An arginine, long and positively charged, stands near a run of small strand residues on the target, an MmpS family membrane protein from Streptomyces. A minibinder of 94 residues is modelled against this site.

The target sequence: MYGVLDSEGKDSAKEPRVPTAEVTYEVTGTGAADITYQARGKTGKSITVDAAALPWRKTVEVPLGTEPLVSITLGEKGGQLRCALGIRGKHVQSATAAGKFGRATCSGELAAEEAR

The starting binder: GIRLIRIKPEPGGFMNFTFRKGDVPYTLVVSKYDFSKKYARIAVEIVLKFLAREFPERYTAKNRRRFIKLGKEFAKEPSEKSMRKFMRKVARVL

Co-folded model of the target and the binder:
Amino acid sequence: MYGVLDSEGKDSAKEPRVPTAEVTYEVTGTGAADITYQARGKTGKSITVDAAALPWRKTVEVPLGTEPLVSITLGEKGGQLRCALGIRGKHVQSATAAGKFGRATCSGELAAEEAR
Amino acid sequence: GIRLIRIKPEPGGFMNFTFRKGDVPYTLVVSKYDFSKKYARIAVEIVLKFLAREFPERYTAKNRRRFIKLGKEFAKEPSEKSMRKFMRKVARVL
Repeated sequence: MYGVLDSEGKDSAKEPRVPTAEVTYEVTGTGAADITYQARGKTGKSITVDAAALPWRKTVEVPLGTEPLVSITLGEKGGQLRCALGIRGKHVQSATAAGKFGRATCSGELAAEEAR
Repeated sequence: GIRLIRIKPEPGGFMNFTFRKGDVPYTLVVSKYDFSKKYARIAVEIVLKFLAREFPERYTAKNRRRFIKLGKEFAKEPSEKSMRKFMRKVARVL
């Protein structure tokens, strides 16, 4: 009897059908870092990580037609932070924030649908 | 090559300097507060660290001496105008 719960919660496969791309956000550097990133498309909210431990890396699936985005913010003591954005394993952009309250954003484009 | 493709002010008193290497942009964001005599050395340090990290193949001993000399020129009369000039001259060395 007790085998039944093993097959249900695990194998539920597929459901929503919005095509996505694998996006990697990376943040490196020194200083107190607040990180805000986009995880899921239209209804997905920005997720904030306060005082993130560096190096910080997060891989998420982002719906096509939306904008993958990570923002980095330095605190009062400053520092120098770098964000980097990868899409489908390819480095697409980096940006560096420096100094007290420095900010930078890495963002990209995901075409709405592949016409191929 | 490496080209400076955009200089853009940002809200909050920041300036963005975007370089392109191949098809990939590399942006440095600095505070306009660092464009003063009191903070000019910090601004130069920020630029040098950015160049060393992002363009290590161009951050040779010879070029580093050039970048330092250009940073000293900026630091003599620091301003937004001289920072733009500093970064354009850096781009010519890259």

All structures and effects on binding here come from computation, and none has been measured. In the starting model, the binder's third strand pairs with the target's backbone at Ser94 and Thr96, while its first helix meets that arginine, Arg82. Each variant is made from the best design so far, called the reference, and compared with it. Substituted residues always belong to the binder, and the partners they touch belong to the target.

In the third strand, Val24 rests against Val92, while Thr27 touches Ala95 and shares backbone hydrogen bonds with Ser94 and Thr96. Is changing valine 24 to lysine and threonine 27 to serine beneficial, detrimental or neutral? Detrimental, by prediction, so the starting design remains the reference. The variant cannot be placed reliably on the target. Losing two beta-branched side chains, which favor strand geometry, may loosen the pairing.

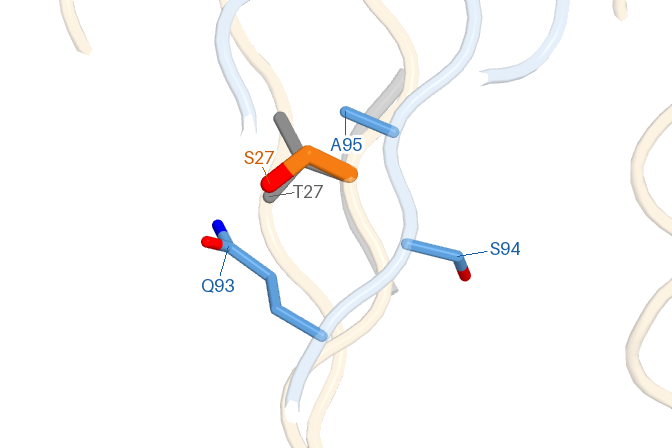
Threonine 27 to serine beside Gln93, Ser94 and Ala95, with the old side chain gray, the new one orange and target residues blue. Each close-up shows one of several predicted models, with close polar atoms joined by dashes; the text counts only contacts that most of the models share.

Ser31 in the third strand has no lasting partner, and helix residue Arg53 lies against the like-charged Arg82. With serine 31 to isoleucine and arginine 53 to isoleucine, would the complex be more or less stable? It is predicted to be more stable, and this becomes the reference. Ile53 lies against Arg82, and Ile31 grazes Ala98 and Lys100. The binder's Ile46 gains a backbone hydrogen bond to Gln80, and its Phe50 meets Thr96. Relief of charge repulsion is a plausible reason, though neither substitution is tested alone.

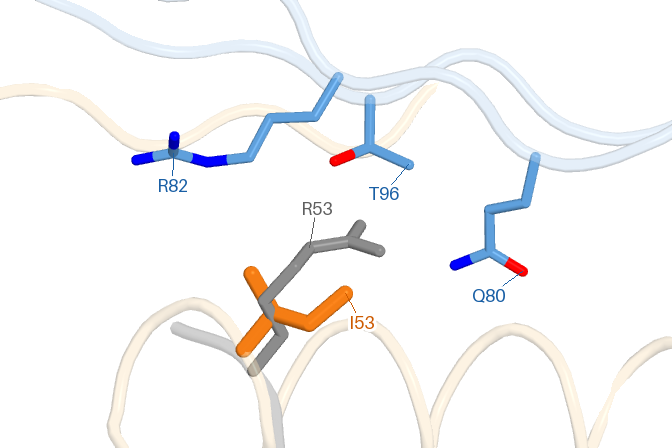
Arginine 53 to isoleucine, with the target's Gln80, Arg82 and Thr96.

Along the third strand, Pro25 touches Gln93 and pairs with the backbone of Ser94, while Leu28 covers Thr96. What is the verdict on proline 25 to methionine with leucine 28 to asparagine? Unfavorable: predicted binding is far weaker. No dependable bound arrangement emerges. The strand may miss proline's rigidity, leucine's nonpolar surface, or both.

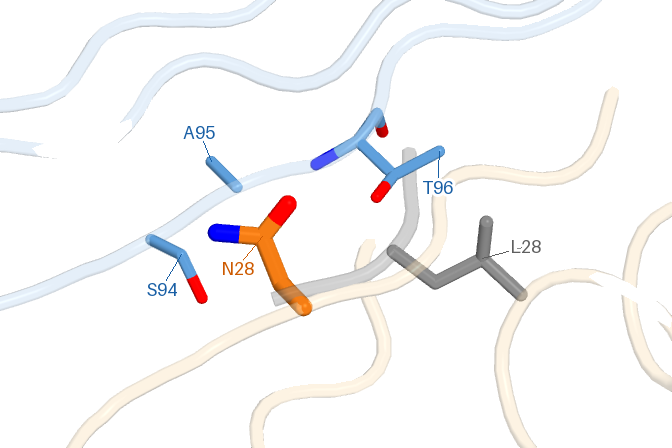
Leucine 28 to asparagine, laid onto the earlier design's pose beside the target's Ser94, Ala95 and Thr96.

Phe14 in the second strand lies on Gly102, and Val29 in the third pairs with the backbone of Thr96 and Ala98. Does phenylalanine 14 to glutamate with valine 29 to glutamine make a better binder than the reference? No, it is modelled as a poorer one. Glu14 finds no steady partner. Gln29 hydrogen bonds to the backbone of Arg103 and stays paired with Thr96, but lets go of Ala98. The new polar contact apparently fails to repay the lost packing and pairing.

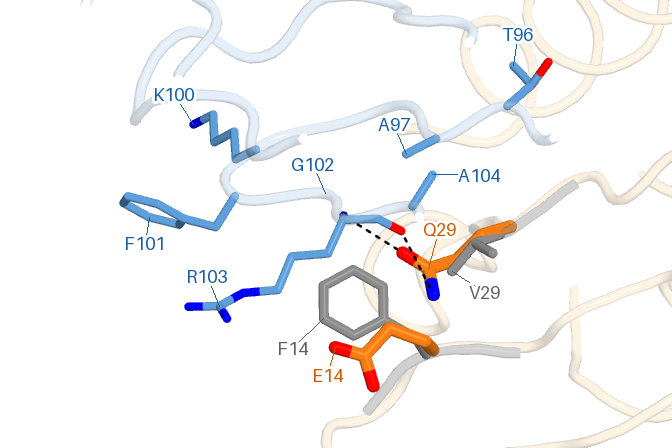
Valine 29 to glutamine and phenylalanine 14 to glutamate, with the target's Thr96, Ala97 and Lys100 through Ala104.

In the first helix, Ile42 makes no consistent contact, while Ile46 touches Gln80 and Ala98 and hydrogen bonds to Gln80 through its backbone. Are isoleucine 42 to glutamate and isoleucine 46 to alanine likely to make the binder stickier? Yes, far stickier in the prediction, and both pass into the reference. Ala46 keeps only the backbone bond, and Glu42 still has no steady partner, so the contacts do not explain the gain. A smaller residue may let the helix settle, or glutamate may suit the surroundings of the target's Lys100.

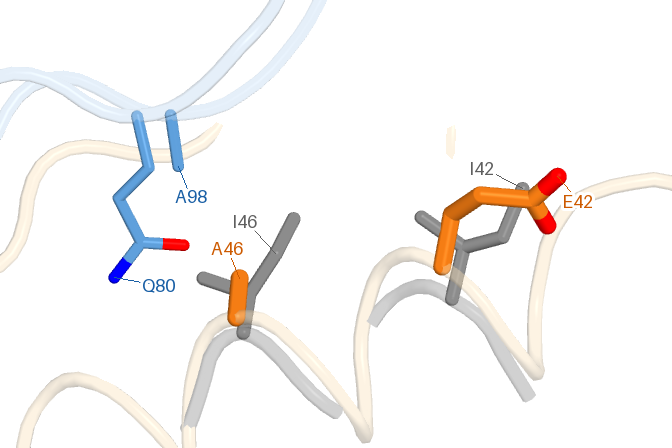
Isoleucine 46 to alanine and isoleucine 42 to glutamate, with the target's Gln80 and Ala98.

Helix residue Glu54 lies against Arg82, forms a salt bridge with it and hydrogen bonds to Ser94, while Pro25 meets Gln93 and Ser94. Would proline 25 to histidine with glutamate 54 to methionine leave the complex more or less stable? Far less stable, as computed, and the binder's position becomes uncertain. Methionine cannot form the salt bridge, a likely cost, although the histidine may contribute too.

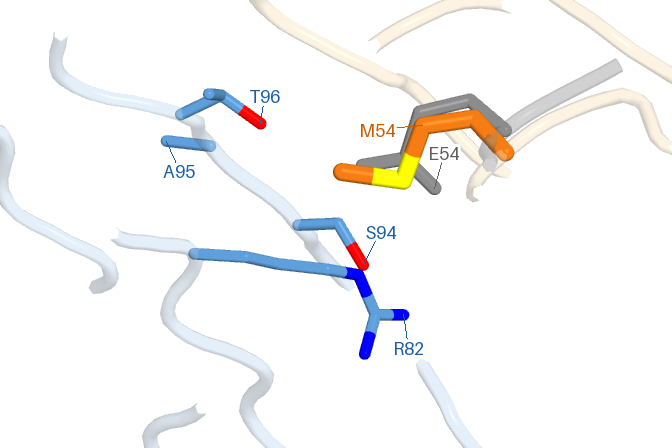
Glutamate 54 to methionine, near the target's Arg82 and Ser94 through Thr96.

In the current reference, Ile53 only brushes Arg82. What is the verdict on isoleucine 53 to tyrosine? Indifferent: predicted binding shows no real change, so isoleucine stays. Tyr53 leans on Arg82, while the binder's Phe14 loses touch with Phe101. This helix position seems to accept uncharged side chains of quite different shapes.

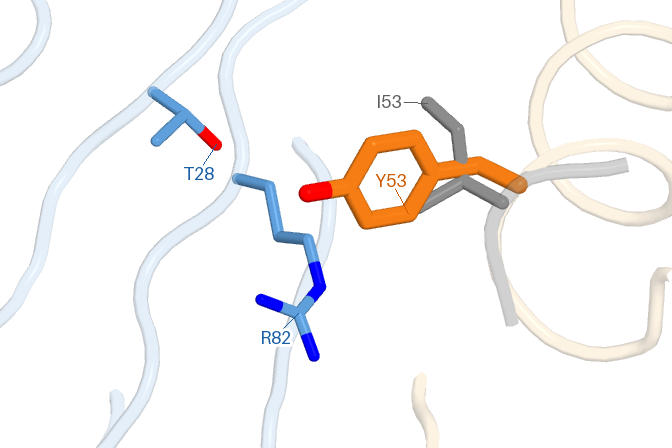
Isoleucine 53 to tyrosine, with the target's Thr28 and Arg82.

Next door, Glu54 links Arg82 and Ser94. Does glutamate 54 to glutamine improve on the reference? No, it gives a far poorer predicted binder. Gln54 still touches Arg82 and hydrogen bonds to it, but the salt bridge and the bond to Ser94 disappear. Because glutamine is nearly the same size and nothing else is substituted, the result points to the negatively charged carboxylate as the feature that matters.

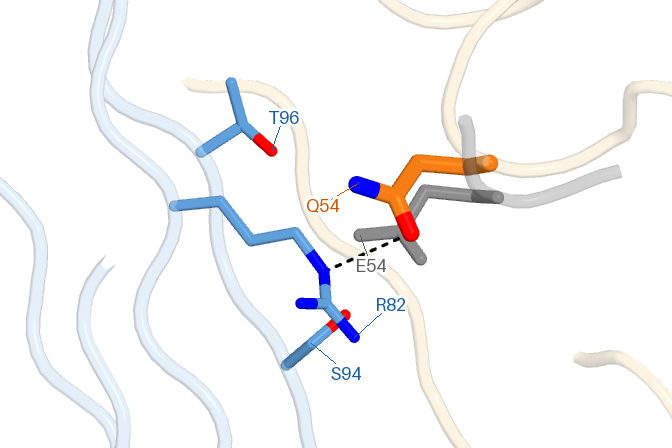
Glutamate 54 to glutamine, beside the target's Arg82, Ser94 and Thr96.

Phe14 now spreads across Phe101, Gly102 and Arg103, and Ala46 offers its backbone to Gln80. Should phenylalanine 14 to tryptophan with alanine 46 to leucine make the binder stickier? No, it is expected to be far less sticky. The model gives no trustworthy placement from which to read contacts. Both side chains grow, so crowding at either site is possible.

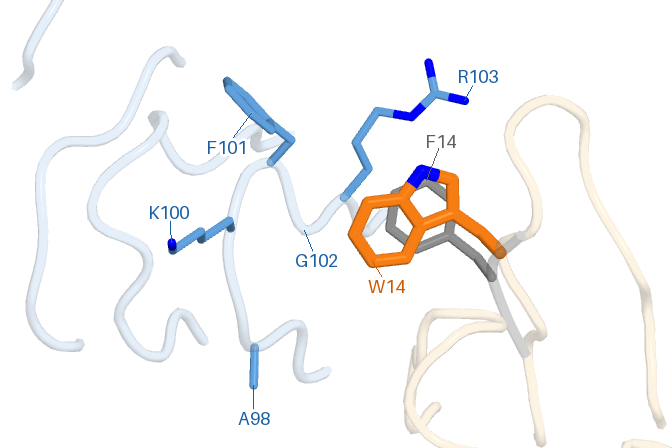
Phenylalanine 14 to tryptophan, with the target's Ala98 and Lys100 through Arg103.

Val29 touches Ala104 as well as pairing with Thr96 and Ala98, and Ala46 bonds to Gln80. Which label fits valine 29 to glutamate with alanine 46 to valine: beneficial, detrimental or neutral? Strongly detrimental to predicted binding. Glu29 keeps its pairing but loses Ala104, while Val46 adds contact with Gln80 and Ala98. The binder's Pro25 loses its bond to Ser94, and its Thr27 leaves Ala95. A charge at 29 or added bulk at 46 may disturb the strand well beyond the substituted sites.

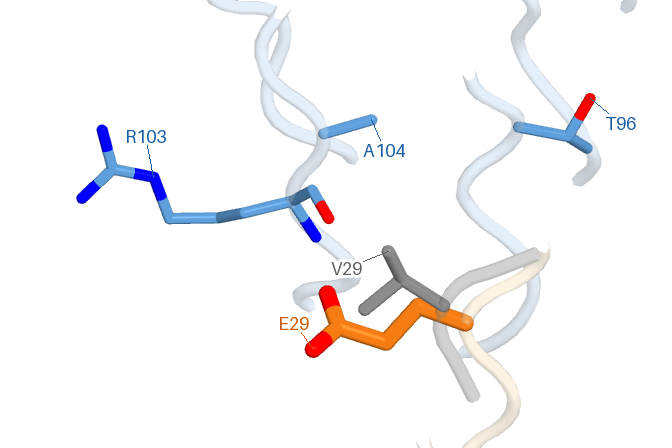
Valine 29 to glutamate, among the target's Thr96, Arg103 and Ala104.

Starting again from Val29 against Ala104, would valine 29 to methionine alone make the complex more or less stable? Less stable, according to the prediction. Met29 preserves the backbone bonds to Thr96 and Ala98 but no longer touches Ala104. Being nonpolar is apparently not enough here, and valine's short, branched shape probably fits better.

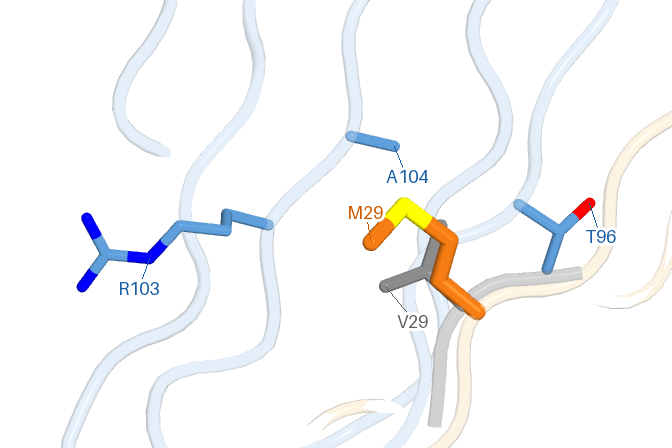
Valine 29 to methionine, with the target's Thr96, Arg103 and Ala104.

Pro25 meets Gln93 and Ser94 at one end of the paired stretch, and Val29 meets Thr96, Ala98 and Ala104 at the other. What is the verdict on proline 25 to isoleucine with valine 29 to phenylalanine? Unfavorable, with far weaker computed binding. Ile25 adds a backbone bond to Val92, the binder's Val24 reaches His91, and Phe29 touches Ala95, Arg103 and Ala104. However, the pairing with Ala98 goes, as does the contact of the binder's Phe14 with Phe101. The ring may wedge this end open, which added contacts need not offset.

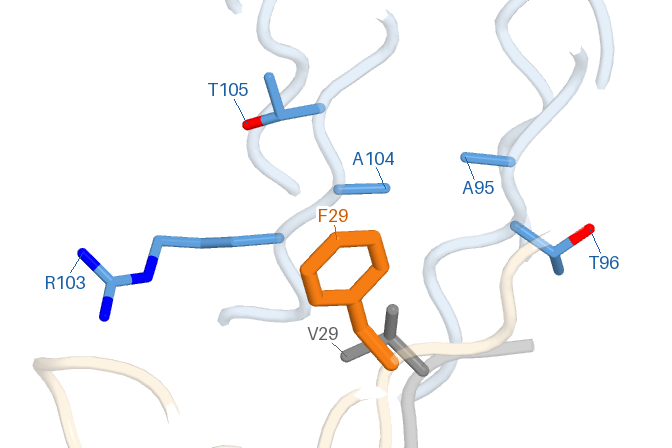
Valine 29 to phenylalanine, near the target's Ala95, Thr96 and Arg103 through Thr105.

On the helix, Lys49 rests against Gln80, and Phe50 lightly meets Gln80 and Thr96. Is the variant with lysine 49 to glutamate and phenylalanine 50 to methionine better than the reference? No, it is predicted to bind far more poorly. Its docking is too uncertain to interpret. The charge reversal could be responsible, or the ring may help brace the helix.

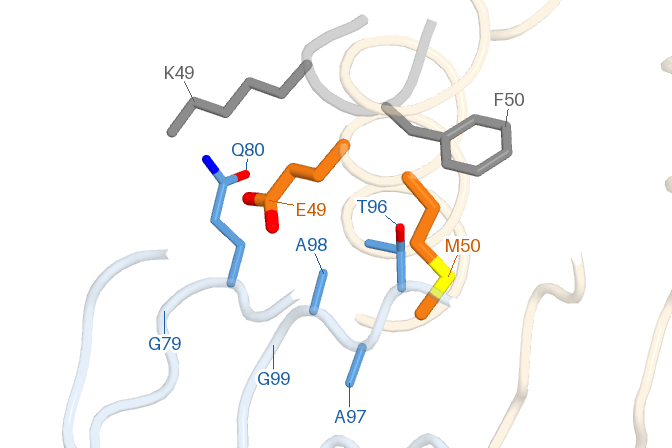
Phenylalanine 50 to methionine and lysine 49 to glutamate, with the target's Gly79, Gln80 and Thr96 through Gly99.

Val24 only skims His91, Val92 and Gln93, much as Phe50 skims Gln80 and Thr96. Is valine 24 to isoleucine with phenylalanine 50 to serine likely to be stickier? No, far less sticky by computation, with no well-defined complex. Serine is the more drastic change and could leave a hollow in the binder, but this pair cannot separate the two effects.

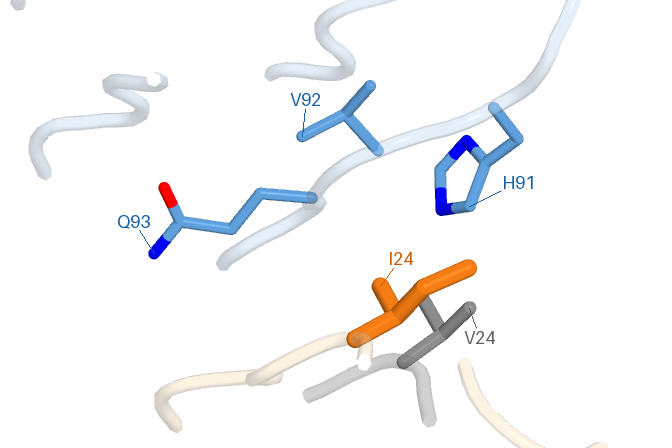
Valine 24 to isoleucine, beside the target's His91, Val92 and Gln93.

With Val24 lightly touching that same stretch and Ala46 bonded to Gln80, are valine 24 to leucine and alanine 46 to asparagine together beneficial, detrimental or neutral? Strongly detrimental in the model. Leu24 settles against His91 and Val92, and Asn46 keeps the backbone bond while reaching Ala98. These contacts do not account for the loss, though it fits a preference for a small residue at 46.

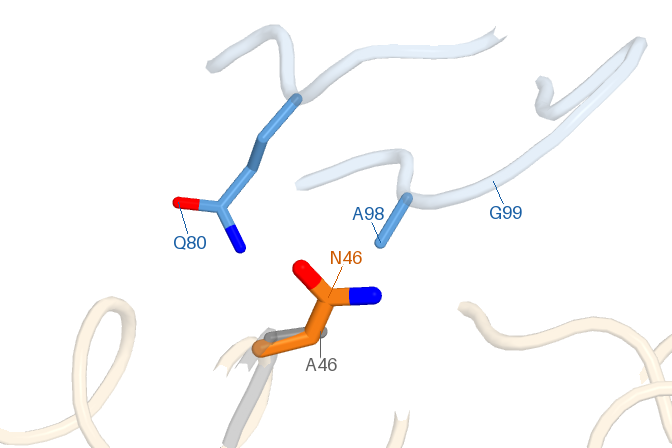
Alanine 46 to asparagine, with the target's Gln80, Ala98 and Gly99.

Asp34, in the loop after the third strand, makes glancing contact with Gly99. Would aspartate 34 to methionine make the complex more or less stable? Far more stable, as predicted, and this variant becomes the reference. Met34 itself only grazes Ala98, but the neighboring Tyr33 gains a hydrogen bond to the backbone of the target's Lys100, while the binder's Phe14 loses Phe101. The benefit may be indirect, with an uncharged residue letting the loop sit more favorably.

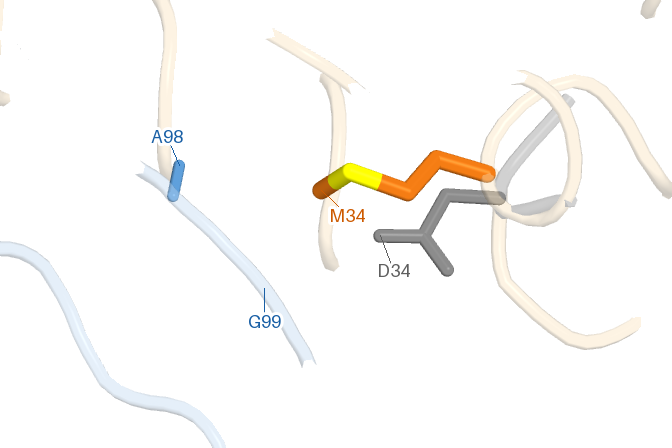
Aspartate 34 to methionine, near the target's Ala98 and Gly99.

Phe14 now lies on Gly102 and Arg103, and Glu42 just reaches Gly99 and Lys100. What is the verdict on phenylalanine 14 to aspartate with glutamate 42 to serine? Unfavorable: modelled binding is weaker, and the reference stands. Neither new residue holds a contact, although the binder's Ile31 gains one with Gly102. Losing the ring's broad surface is a plausible cause, as is removing a negative charge near Lys100.

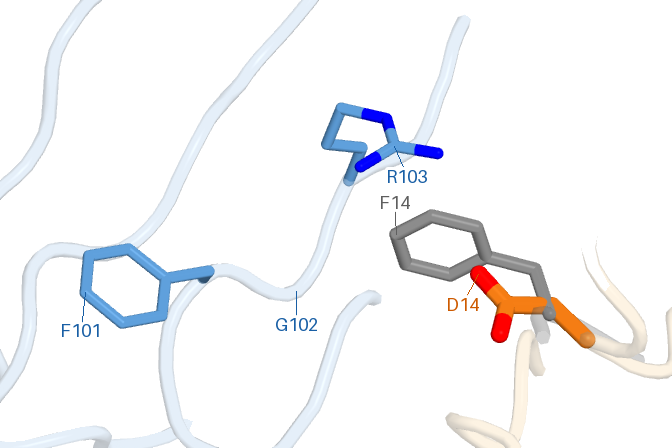
Phenylalanine 14 to aspartate, with the target's Phe101, Gly102 and Arg103.

The best design overall carries serine 31 to isoleucine, aspartate 34 to methionine, isoleucine 42 to glutamate, isoleucine 46 to alanine and arginine 53 to isoleucine. It is predicted to bind far better than the start, and its interface is modelled with confidence.

Its sequence: GIRLIRIKPEPGGFMNFTFRKGDVPYTLVVIKYMFSKKYAREAVEAVLKFLAIEFPERYTAKNRRRFIKLGKEFAKEPSEKSMRKFMRKVARVL

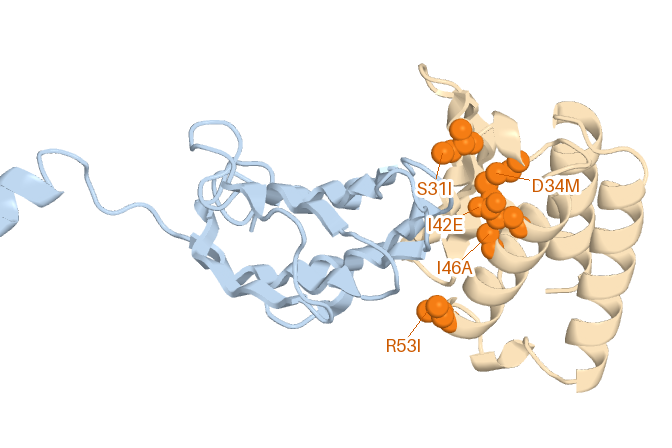
The whole final complex, with the target pale blue, the binder pale orange and side chains that differ from the start as orange spheres.

Against this target, the predictions favor a binder strand whose Pro25, Thr27 and Val29 pair with the backbone of Ser94, Thr96 and Ala98, with Leu28 covering Thr96. Compact valine is preferred at 29, where every variant with a longer side chain fares worse. Facing the target's Arg82, they favor glutamate at 54 and an uncharged neighbor at 53, either isoleucine or tyrosine. In the loop, they favor methionine over aspartate at 34, with Tyr33 reaching the target's Lys100.

Paired substitutions give less certain support for phenylalanine at 14 over the target's Gly102 and Arg103, for alanine at 46 with Lys49 and Phe50 near its Gln80, and for keeping the binder's Val24, Ile31 and Glu42. The predictions argue most clearly against neutralizing Glu54 or lengthening Val29, and more tentatively against a positive charge at 53, an acid at 14 or extra bulk at 46.